# Substitutions in an antibody Fv designed against a putative tail protein

The target is a putative tail protein from unclassified Caudoviricetes.

Target sequence: MKSKTITLPQPMMIDGKEQAEITINEPNIAAMQGLEMSGIIRGDITQLMILIPKITEISSADLNKISFANMAALSLGVTGFLG

Starting Fv, numbered sequentially along each chain: VH: QVQLQESGPGLVKPSETLSLTCTVSGGSISNSLYFWGWIRQPPGKGLEWIGSIYYNGFKFYNPSLKSRVTISVDTSKNQFSLKMNSMTAADTAVYYCARQRADEVGGKIFMGPGYADYWGQGTLVTVSS VL: QSALTQPPSVSGAPGQRVAISCTGSSANIGPDTGVHWYQQLPRTAPKLLIYGNDERPSGVPDRFSGSQSGTSASLVITGLQPEDEADYFCQSDVKSTYSAVFGTGTKVTVL

Predicted structure:
């Protein structure tokens, strides 16, 4: 199973611990259920909000508080597996 | 297949604001793989990166230019733009827009503009009274 | 403001090998950074020649190669041809400011 890391522009709290580096796992078919590859590539926020918690250590609750800069980093990292 | 074309005035008076637009064709600017950047080259001199923008509006600027530069994106027009305030003769240059892709080394993706794989043909901007 | 350092010029006869150095610091060249190279023919836009230290985009001849070691990188042109006469720029990112930095540029002259 492949994974990549991405450095967040702004460190964030994940389960009570400040992290600046996020591990992103390669999405499998189960992670992509109900999602479209084209939607992820174009940066569809609804689809990214579903996918990211399935393939990272970031919970949906923590993701709802995400900064604009950190969301760009996660989008870049996730799409890197697709391109 | 992807093409970038700069447009805007070729002449700007000292102290005025430069406004340039880059139109992207053959592909969508709304794409999570790429940053969209501005790079300039004074005549006979080297390249200077100005700044880059992601389709969602997140952007980076050259620290030495940051105070007078604004880059924006309009995904509905498939365009991104540069504004640079307080122009002087030192700002006379060919201005390029480019598509950029972030570095990945050893399974680690680095936030940053990365490398430019497609360039516009450039537009000369002269700052003169 | 911390441009990468390149020699101002190098020259060689057709068929020869030339090498262009690109010297930075730990802030912009290291094991976690890629160095990219661009060729700029006279009166044209730069063109990506090498990315990620040693990767060639489609259409770039294999006589162009790149490498990185320590805080330096190198572009090597083997089998030098008249059409290789151009300016060459290296580029990397400055991690602390999330910014791109270019080298000072090298003119390659084919004798």
């Amino acid at each position: 199973m492949k994974s990549k890391t991405i450095t967040l522009p702004q460190p964030m709290m994940i389960d009570g611990k400040e992290q600046a580096e996020i591990t992103i796992n390669e999405p499998n078919i189960a992670a992509m259920q109900g999602l479209e590859m084209s939607g992820i590539i174009r940066g569809d926020i609804t689809q990214l909000m579903i996918l990211i918690p399935k393939i990272t250590e970031i919970s949906s609750a923590d993701l709802n508080k995400i900064s604009f800069a950190n969301m760009a980093a996660l989008s870049l990292g996730v799409t890197g597996f697709l391109g | 297949q992807v093409q970038l074309q700069e447009s805007g005035p070729g002449l700007v008076k000292p102290s005025e604001t430069l406004s340039l637009t880059c139109t992207v064709s053959g592909g969508s600017i709304s794409n999570s793989l790429y940053f969209w950047g501005w790079i300039r080259q004074p005549p006979g001199k080297g390249l200077e990166w100005i700044g880059s923008i992601y389709y969602n509006g997140f952007k980076f600027y050259n620290p030495s230019l940051k105070s007078r530069v604004t880059i924006s994106v309009d995904t509905s027009k498939n365009q991104f733009s540069l504004k640079m305030n307080s122009m002087t003769a030192a700002d006379t240059a060919v201005y390029y827009c480019a598509r950029q892709r972030a570095d990945e080394v050893g399974g680690k993706i680095f936030m940053g503009p990365g490398y430019a794989d497609y360039w516009g043909q450039g537009t000369l901007v002269t700052v003169s009274s | 403001q911390s441009a990468l350092t390149q020699p101002p010029s190098v020259s060689g006869a057709p068929g020869q090998r030339v090498a262009i150095s690109c010297t930075g610091s730990s802030a912009n060249i290291g094991p976690d950074t890629g160095v990219h190279w661009y060729q700029q023919l006279p009166r044209t836009a730069p063109k990506l020649l090498i990315y990620g230290n040693d990767e060639r985009p489609s259409g770039v001849p294999d006589r162009f190669s790149g490498s990185q070691s320590g805080t330096s990188a190198s572009l090597v042109i083997t089998g030098l041809q008249p059409e290789d006469e151009a300016d060459y720029f290296c580029q990397s990112d400055v991690k602390s400011t999330y910014s791109a930095v270019f080298g000072t540029g090298t003119k390659v002259t084919v004798l």

All structures and outcomes here are computational predictions, and none comes from an assay.

## 1. Heavy p.Ala102Ile

Heavy Ala102, in CDR-H3, rests against target Leu76. Its substitution by isoleucine counts as a large loss in predicted binding. The variant cannot be placed on the target with confidence, possibly because a branched side chain needs more room than this helix contact offers. The starting design remains the reference.

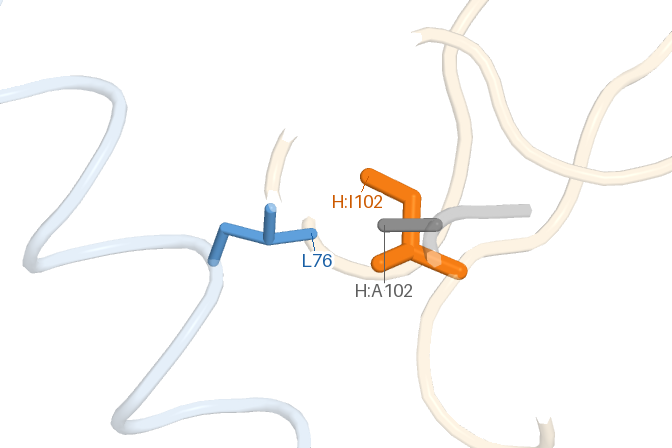
Heavy p.Ala102Ile laid onto the reference pose beside target Leu76, with the old side chain gray, the new one orange and the target blue. Here and below, any dashes link polar atoms that lie close in one sampled model; the text goes by what most predictions agree on, which may be fewer bonds.

## 2. Heavy p.Tyr54Trp

Heavy Tyr54, in CDR-H2, contacts target Ala72 and Ser75 and hydrogen-bonds to the backbone of target Leu76. With tryptophan here, the binder's modelled hold is much weaker. No reliable pose emerges. The larger indole lacks the tyrosine hydroxyl and may fit poorly against the helix.

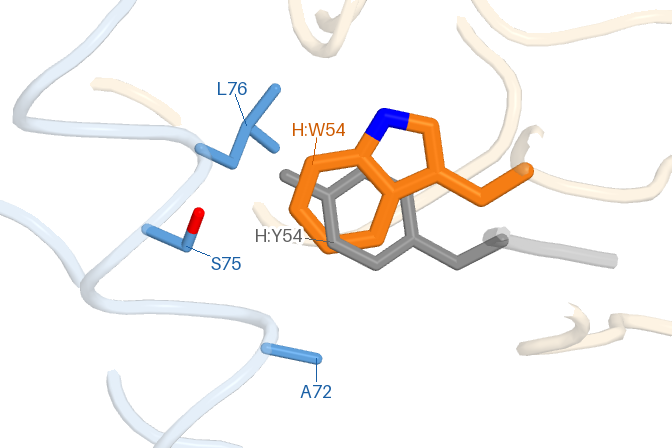
Heavy p.Tyr54Trp with target Ala72, Ser75 and Leu76.

## 3. Heavy p.Met111Phe

Heavy Met111, in CDR-H3, touches target Pro9 and Ala73. For phenylalanine, the computed verdict is strongly favorable, and the variant becomes the reference.

The ring keeps both contacts and adds target Ala72 and Leu76. Target Thr7 gains hydrogen bonds with the backbones of heavy Phe111 and Ile109, plus a contact with heavy Phe110, although some packing is lost elsewhere. A rigid aromatic group probably fills this hydrophobic patch better and steadies the loop against the target strand.

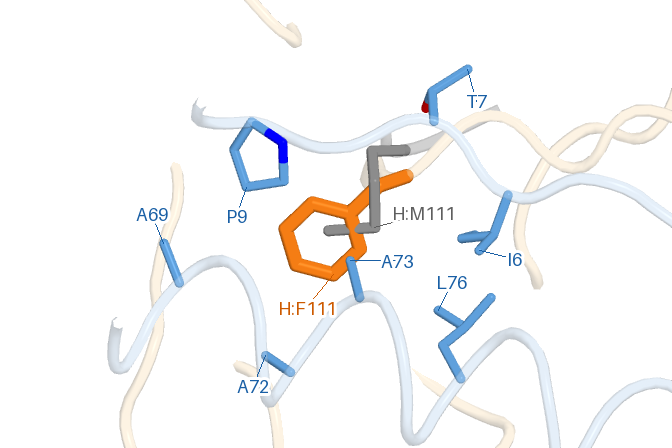
Heavy p.Met111Phe with target Thr7, Pro9, Ala72, Ala73 and Leu76.

## 4. Heavy p.Lys108Tyr and p.Ile109Thr

In CDR-H3, heavy Lys108 touches target Thr7 and forms a salt bridge with target Glu21. Heavy Ile109 contacts target Ile6 and pairs with the backbone of target Thr5 and Thr7. Together, the substitutions amount to a loss in predicted binding.

Heavy Tyr108 lies against target Thr5 with no salt bridge, and several interactions with target Thr7 disappear. Either the lost charge or the more polar threonine could be responsible.

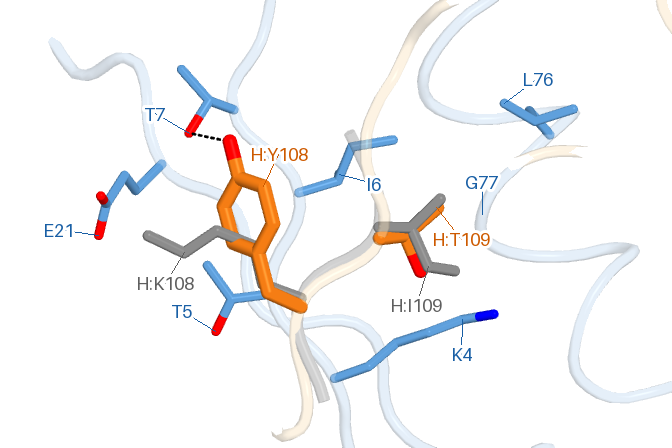
Heavy p.Lys108Tyr and p.Ile109Thr with target Thr5, Ile6, Thr7 and Glu21.

## 5. Heavy p.Ile109Val and p.Phe111Leu

Heavy Ile109 runs along target Thr5 to Thr7, while heavy Phe111 sits among target Pro9, Ala72, Ala73 and Leu76. In this double variant, the predicted hold is much weaker. The pose is too uncertain to assign contacts. Both replacements are hydrophobic but smaller, suggesting that volume matters at one or both sites.

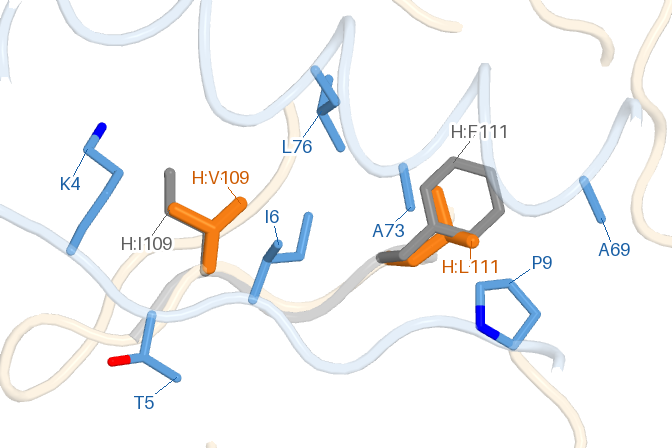
Heavy p.Ile109Val and p.Phe111Leu with target Ile6, Pro9, Ala73 and Leu76.

## 6. Heavy p.Tyr54Val and p.Ile109Thr

In the reference, heavy Tyr54 contacts target Ala72 and Leu76 and hydrogen-bonds to their backbones, while heavy Ile109 pairs with the target strand. The computed verdict on the two substitutions is strongly unfavorable. No dependable pose is found. Valine has neither the reach nor the hydroxyl of tyrosine, but its effect cannot be separated from that of threonine.

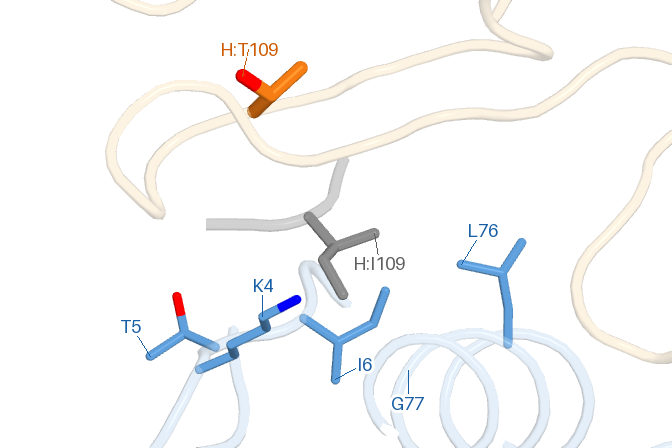
Heavy p.Ile109Thr laid onto the reference pose near target Lys4, Thr5, Ile6 and Leu76.

## 7. Heavy p.Gly107Leu

Heavy Gly107, in CDR-H3, shares a backbone hydrogen bond with target Thr5. Leucine rates as roughly neutral for predicted binding, and the reference stands. The bond persists and the new side chain gains no contact, so the position appears to accept bulk without using it.

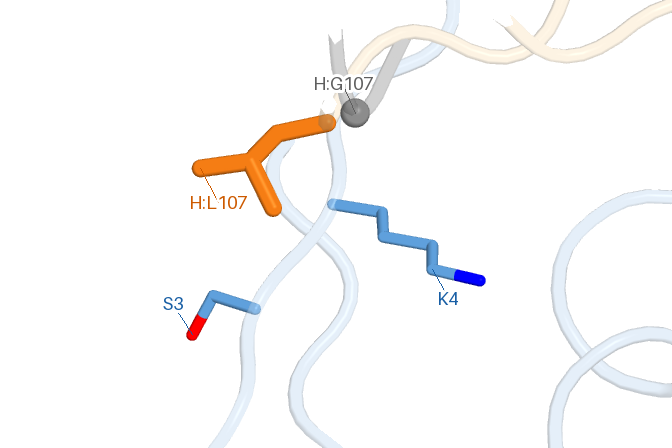
Heavy p.Gly107Leu with target Ser3 and Lys4.

## 8. Heavy p.Ser32Ala

Heavy Ser32, in CDR-H1, hydrogen-bonds to target Thr79 and the backbone of target Ile40 and Ile41, and touches target Ser75. With alanine, the modelled hold is stronger, and the variant becomes the reference.

Heavy Ala32 keeps the main-chain bond to target Ile41 and lies against target Ser75 and Thr79. Heavy Tyr55 also gains a contact with target Arg42. The serine hydroxyl's bonds may not have repaid the cost of removing it from water.

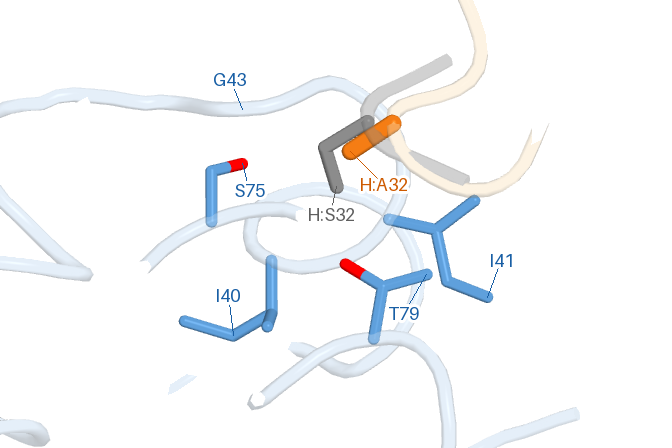
Heavy p.Ser32Ala with target Ile40, Ile41, Ser75 and Thr79.

## 9. Heavy p.Ala102Pro

Heavy Ala102 still rests on target Leu76. For proline, the predicted verdict is strongly unfavorable. That contact survives, and the shifts elsewhere do not clearly explain the result. Proline may constrain CDR-H3 awkwardly; taken with variant 1, this suggests a need for a small residue with an ordinary backbone.

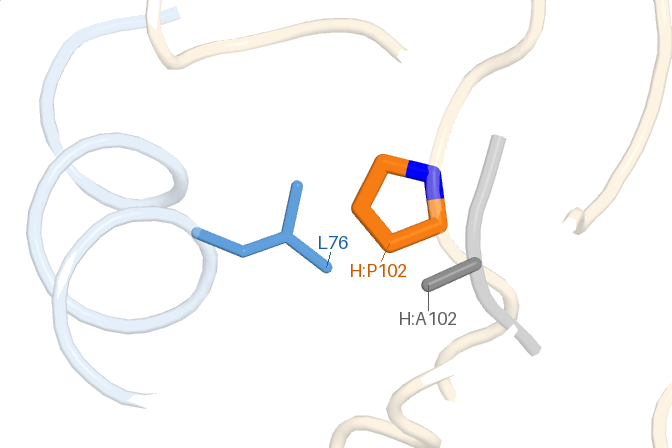
Heavy p.Ala102Pro with target Leu76.

## 10. Heavy p.Gly107Asp

Heavy Gly107 meets the target only through its backbone bond to target Thr5. Aspartate counts as a gain in predicted binding and is carried into the reference.

The bond remains and no new contact explains the gain; heavy Lys108 even loses packing against target Thr5 and Thr7. Attraction between the carboxylate and nearby target Lys4 is plausible, and would fit the neutral result with uncharged leucine.

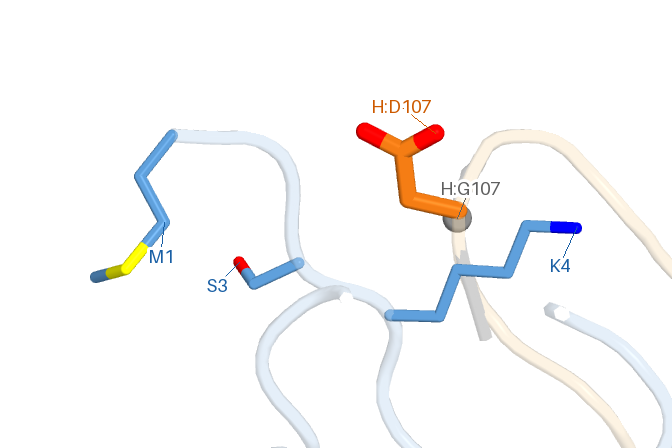
Heavy p.Gly107Asp with target Met1, Ser3 and Lys4.

## 11. Heavy p.Phe110Ser

Heavy Phe110, in CDR-H3, lies against target Thr7. In the serine variant, the computed hold is weaker. Serine only grazes target Leu76, and heavy Ile109 loses its backbone bond to target Thr7. The ring probably helps keep the loop paired with the strand.

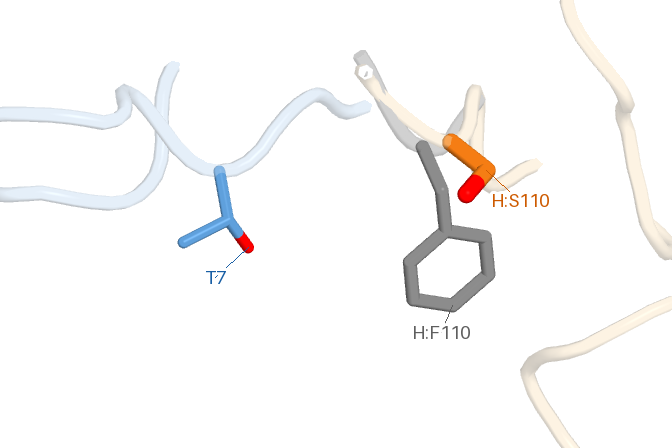
Heavy p.Phe110Ser with target Thr7.

## 12. Heavy p.Ser30Tyr

Heavy Ser30, in CDR-H1, makes only marginal contact with target Ile41 and Arg42. For tyrosine, the modelled verdict is strongly unfavorable. The ring settles against target Arg42 with no contact lost elsewhere, so the contacts leave this result unexplained.

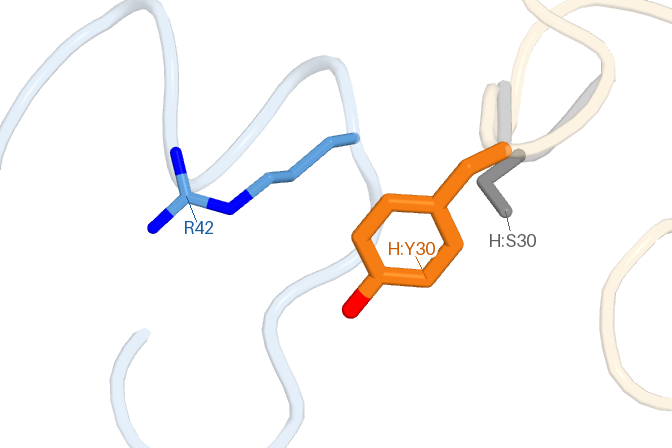
Heavy p.Ser30Tyr with target Arg42.

## 13. Light p.Tyr98Met

Light Tyr98, in CDR-L3, just brushes target Pro9. Methionine rates as about neutral for predicted binding, and the reference is unchanged. It makes fuller contact with target Pro9, but this small nonpolar contact seems to add little.

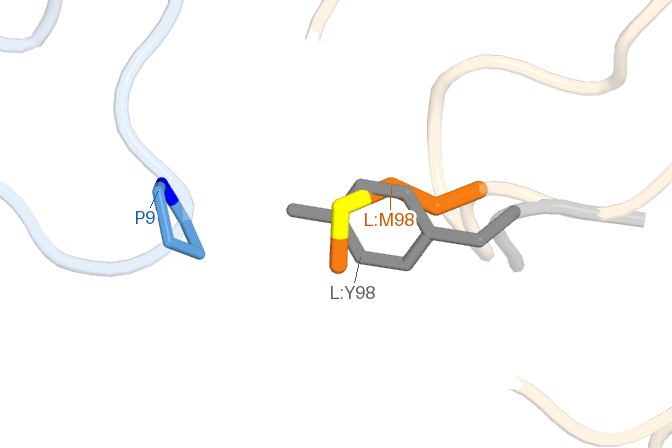
Light p.Tyr98Met with target Pro9.

## 14. Heavy p.Phe111Ser

Heavy Phe111 bridges target Pro9 and the helical target residues Ala72, Ala73 and Leu76. With serine, the predicted hold is much weaker. Serine touches target Ile6 and hydrogen-bonds to the backbone of target Thr7, but the ring's packing is gone. A small polar group probably leaves the hydrophobic patch unfilled.

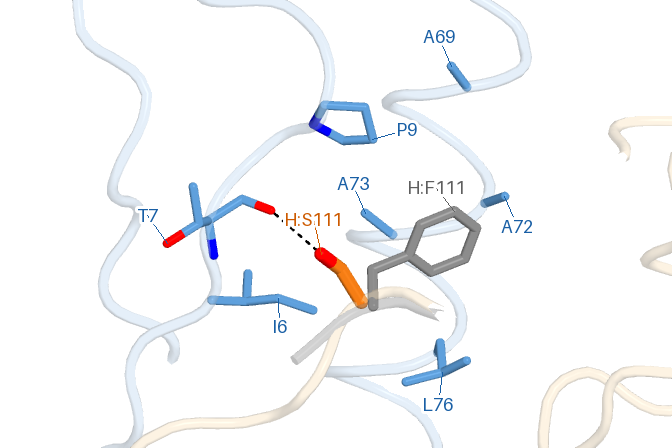
Heavy p.Phe111Ser with target Ile6, Thr7, Pro9, Ala72, Ala73 and Leu76.

## 15. Heavy p.Ile109Ser

Heavy Ile109 contacts target Lys4, Ile6 and Leu76 and pairs with the backbone of target Thr5 and Thr7. The computed verdict on serine is strongly unfavorable.

The links to target Leu76 and Thr7 disappear, as does the salt bridge from heavy Lys108 to target Glu21. Isoleucine's hydrophobic bulk likely anchors this stretch, which also fits the double variants carrying threonine or valine here.

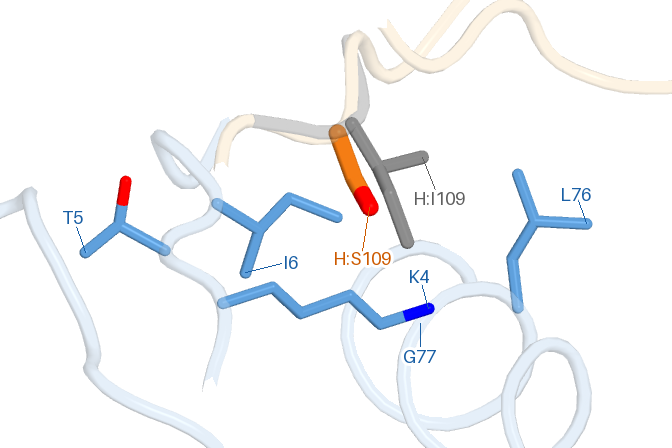
Heavy p.Ile109Ser with target Lys4, Thr5, Ile6 and Leu76.

## 16. Heavy p.Leu33Arg and light p.Tyr98Met

Heavy Leu33, in CDR-H1, touches target Thr79, and light Tyr98 skims target Pro9. The pair of substitutions brings a gain in predicted binding, and the variant becomes the reference.

Heavy Arg33 keeps the contact with target Thr79 but forms no salt bridge, and light Met98 rests on target Pro9. Heavy Tyr54 and Phe58 gain helix contacts, while heavy Ala32 and Ile109 lose some packing. Since methionine alone is neutral, the gain presumably comes from arginine or from the combination.

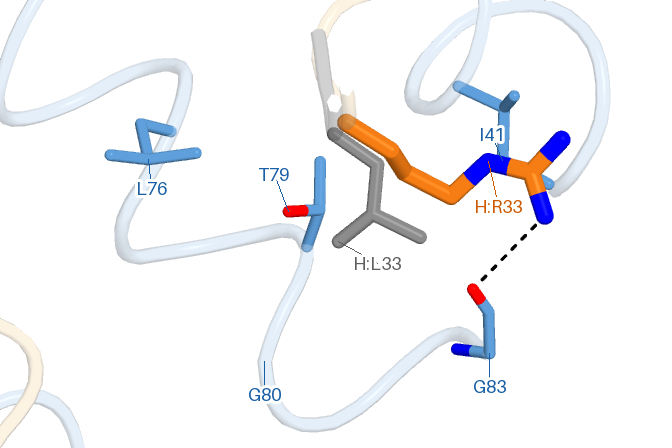
Heavy p.Leu33Arg with target Ile41, Leu76, Thr79 and Gly83.

## 17. Heavy p.Ser30Arg

Heavy Ser30 remains at the edge of contact with target Ile41 and Arg42. In the arginine variant, the modelled hold is essentially unchanged, and the reference stands. Arginine lies along target Arg42 and hydrogen-bonds to its backbone. Its flexibility may make it easier to accommodate than tyrosine, while repulsion between like charges could offset the new contacts.

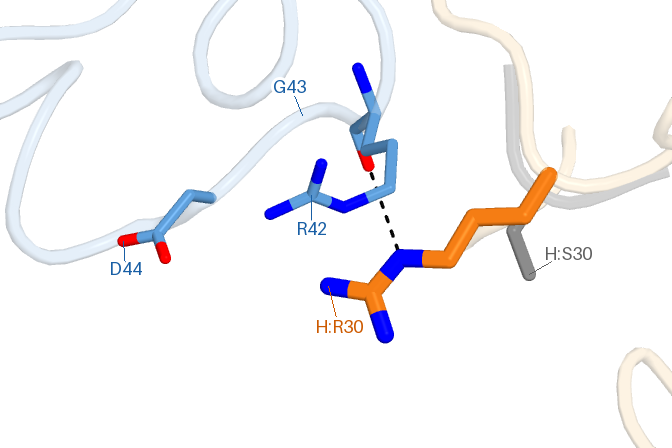
Heavy p.Ser30Arg with target Arg42, Gly43 and Asp44.

## Final design and target preferences

Variant 16 is the best overall, with predicted binding far better than that of the starting design. It carries heavy p.Ser32Ala, p.Leu33Arg, p.Gly107Asp and p.Met111Phe, together with light p.Tyr98Met.

Final Fv: VH: QVQLQESGPGLVKPSETLSLTCTVSGGSISNARYFWGWIRQPPGKGLEWIGSIYYNGFKFYNPSLKSRVTISVDTSKNQFSLKMNSMTAADTAVYYCARQRADEVGDKIFFGPGYADYWGQGTLVTVSS VL: QSALTQPPSVSGAPGQRVAISCTGSSANIGPDTGVHWYQQLPRTAPKLLIYGNDERPSGVPDRFSGSQSGTSASLVITGLQPEDEADYFCQSDVKSTMSAVFGTGTKVTVL

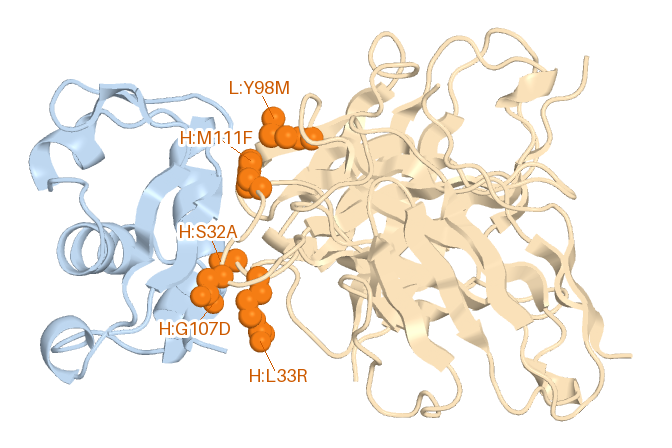
The final complex, with the target pale blue, the binder pale orange and the side chains that differ from the start as orange spheres.

The predictions favor a CDR-H3 that pairs its backbone with target Thr5 and Thr7 and sets large hydrophobic side chains against this strand and the neighboring helix. Heavy Ile109 and Phe111 are central, supported by heavy Phe110. Complementary charges flank them: heavy Glu104 and Asp107 meet target Lys4, and heavy Lys108 meets target Glu21, though only the aspartate's benefit is isolated.

Along the helix, the predictions favor tyrosine at heavy 54 and a small alanine at heavy 102, both against target Leu76. Heavy Tyr55, Asn56 and Phe58 supply further contacts that remain untested. In CDR-H1, alanine is preferred to serine at heavy 32, and arginine at heavy 33 is favored in company with light Met98.

The models argue against isoleucine or proline at heavy 102, tryptophan at heavy 54, tyrosine at heavy 30, and small polar residues at heavy 109 to 111.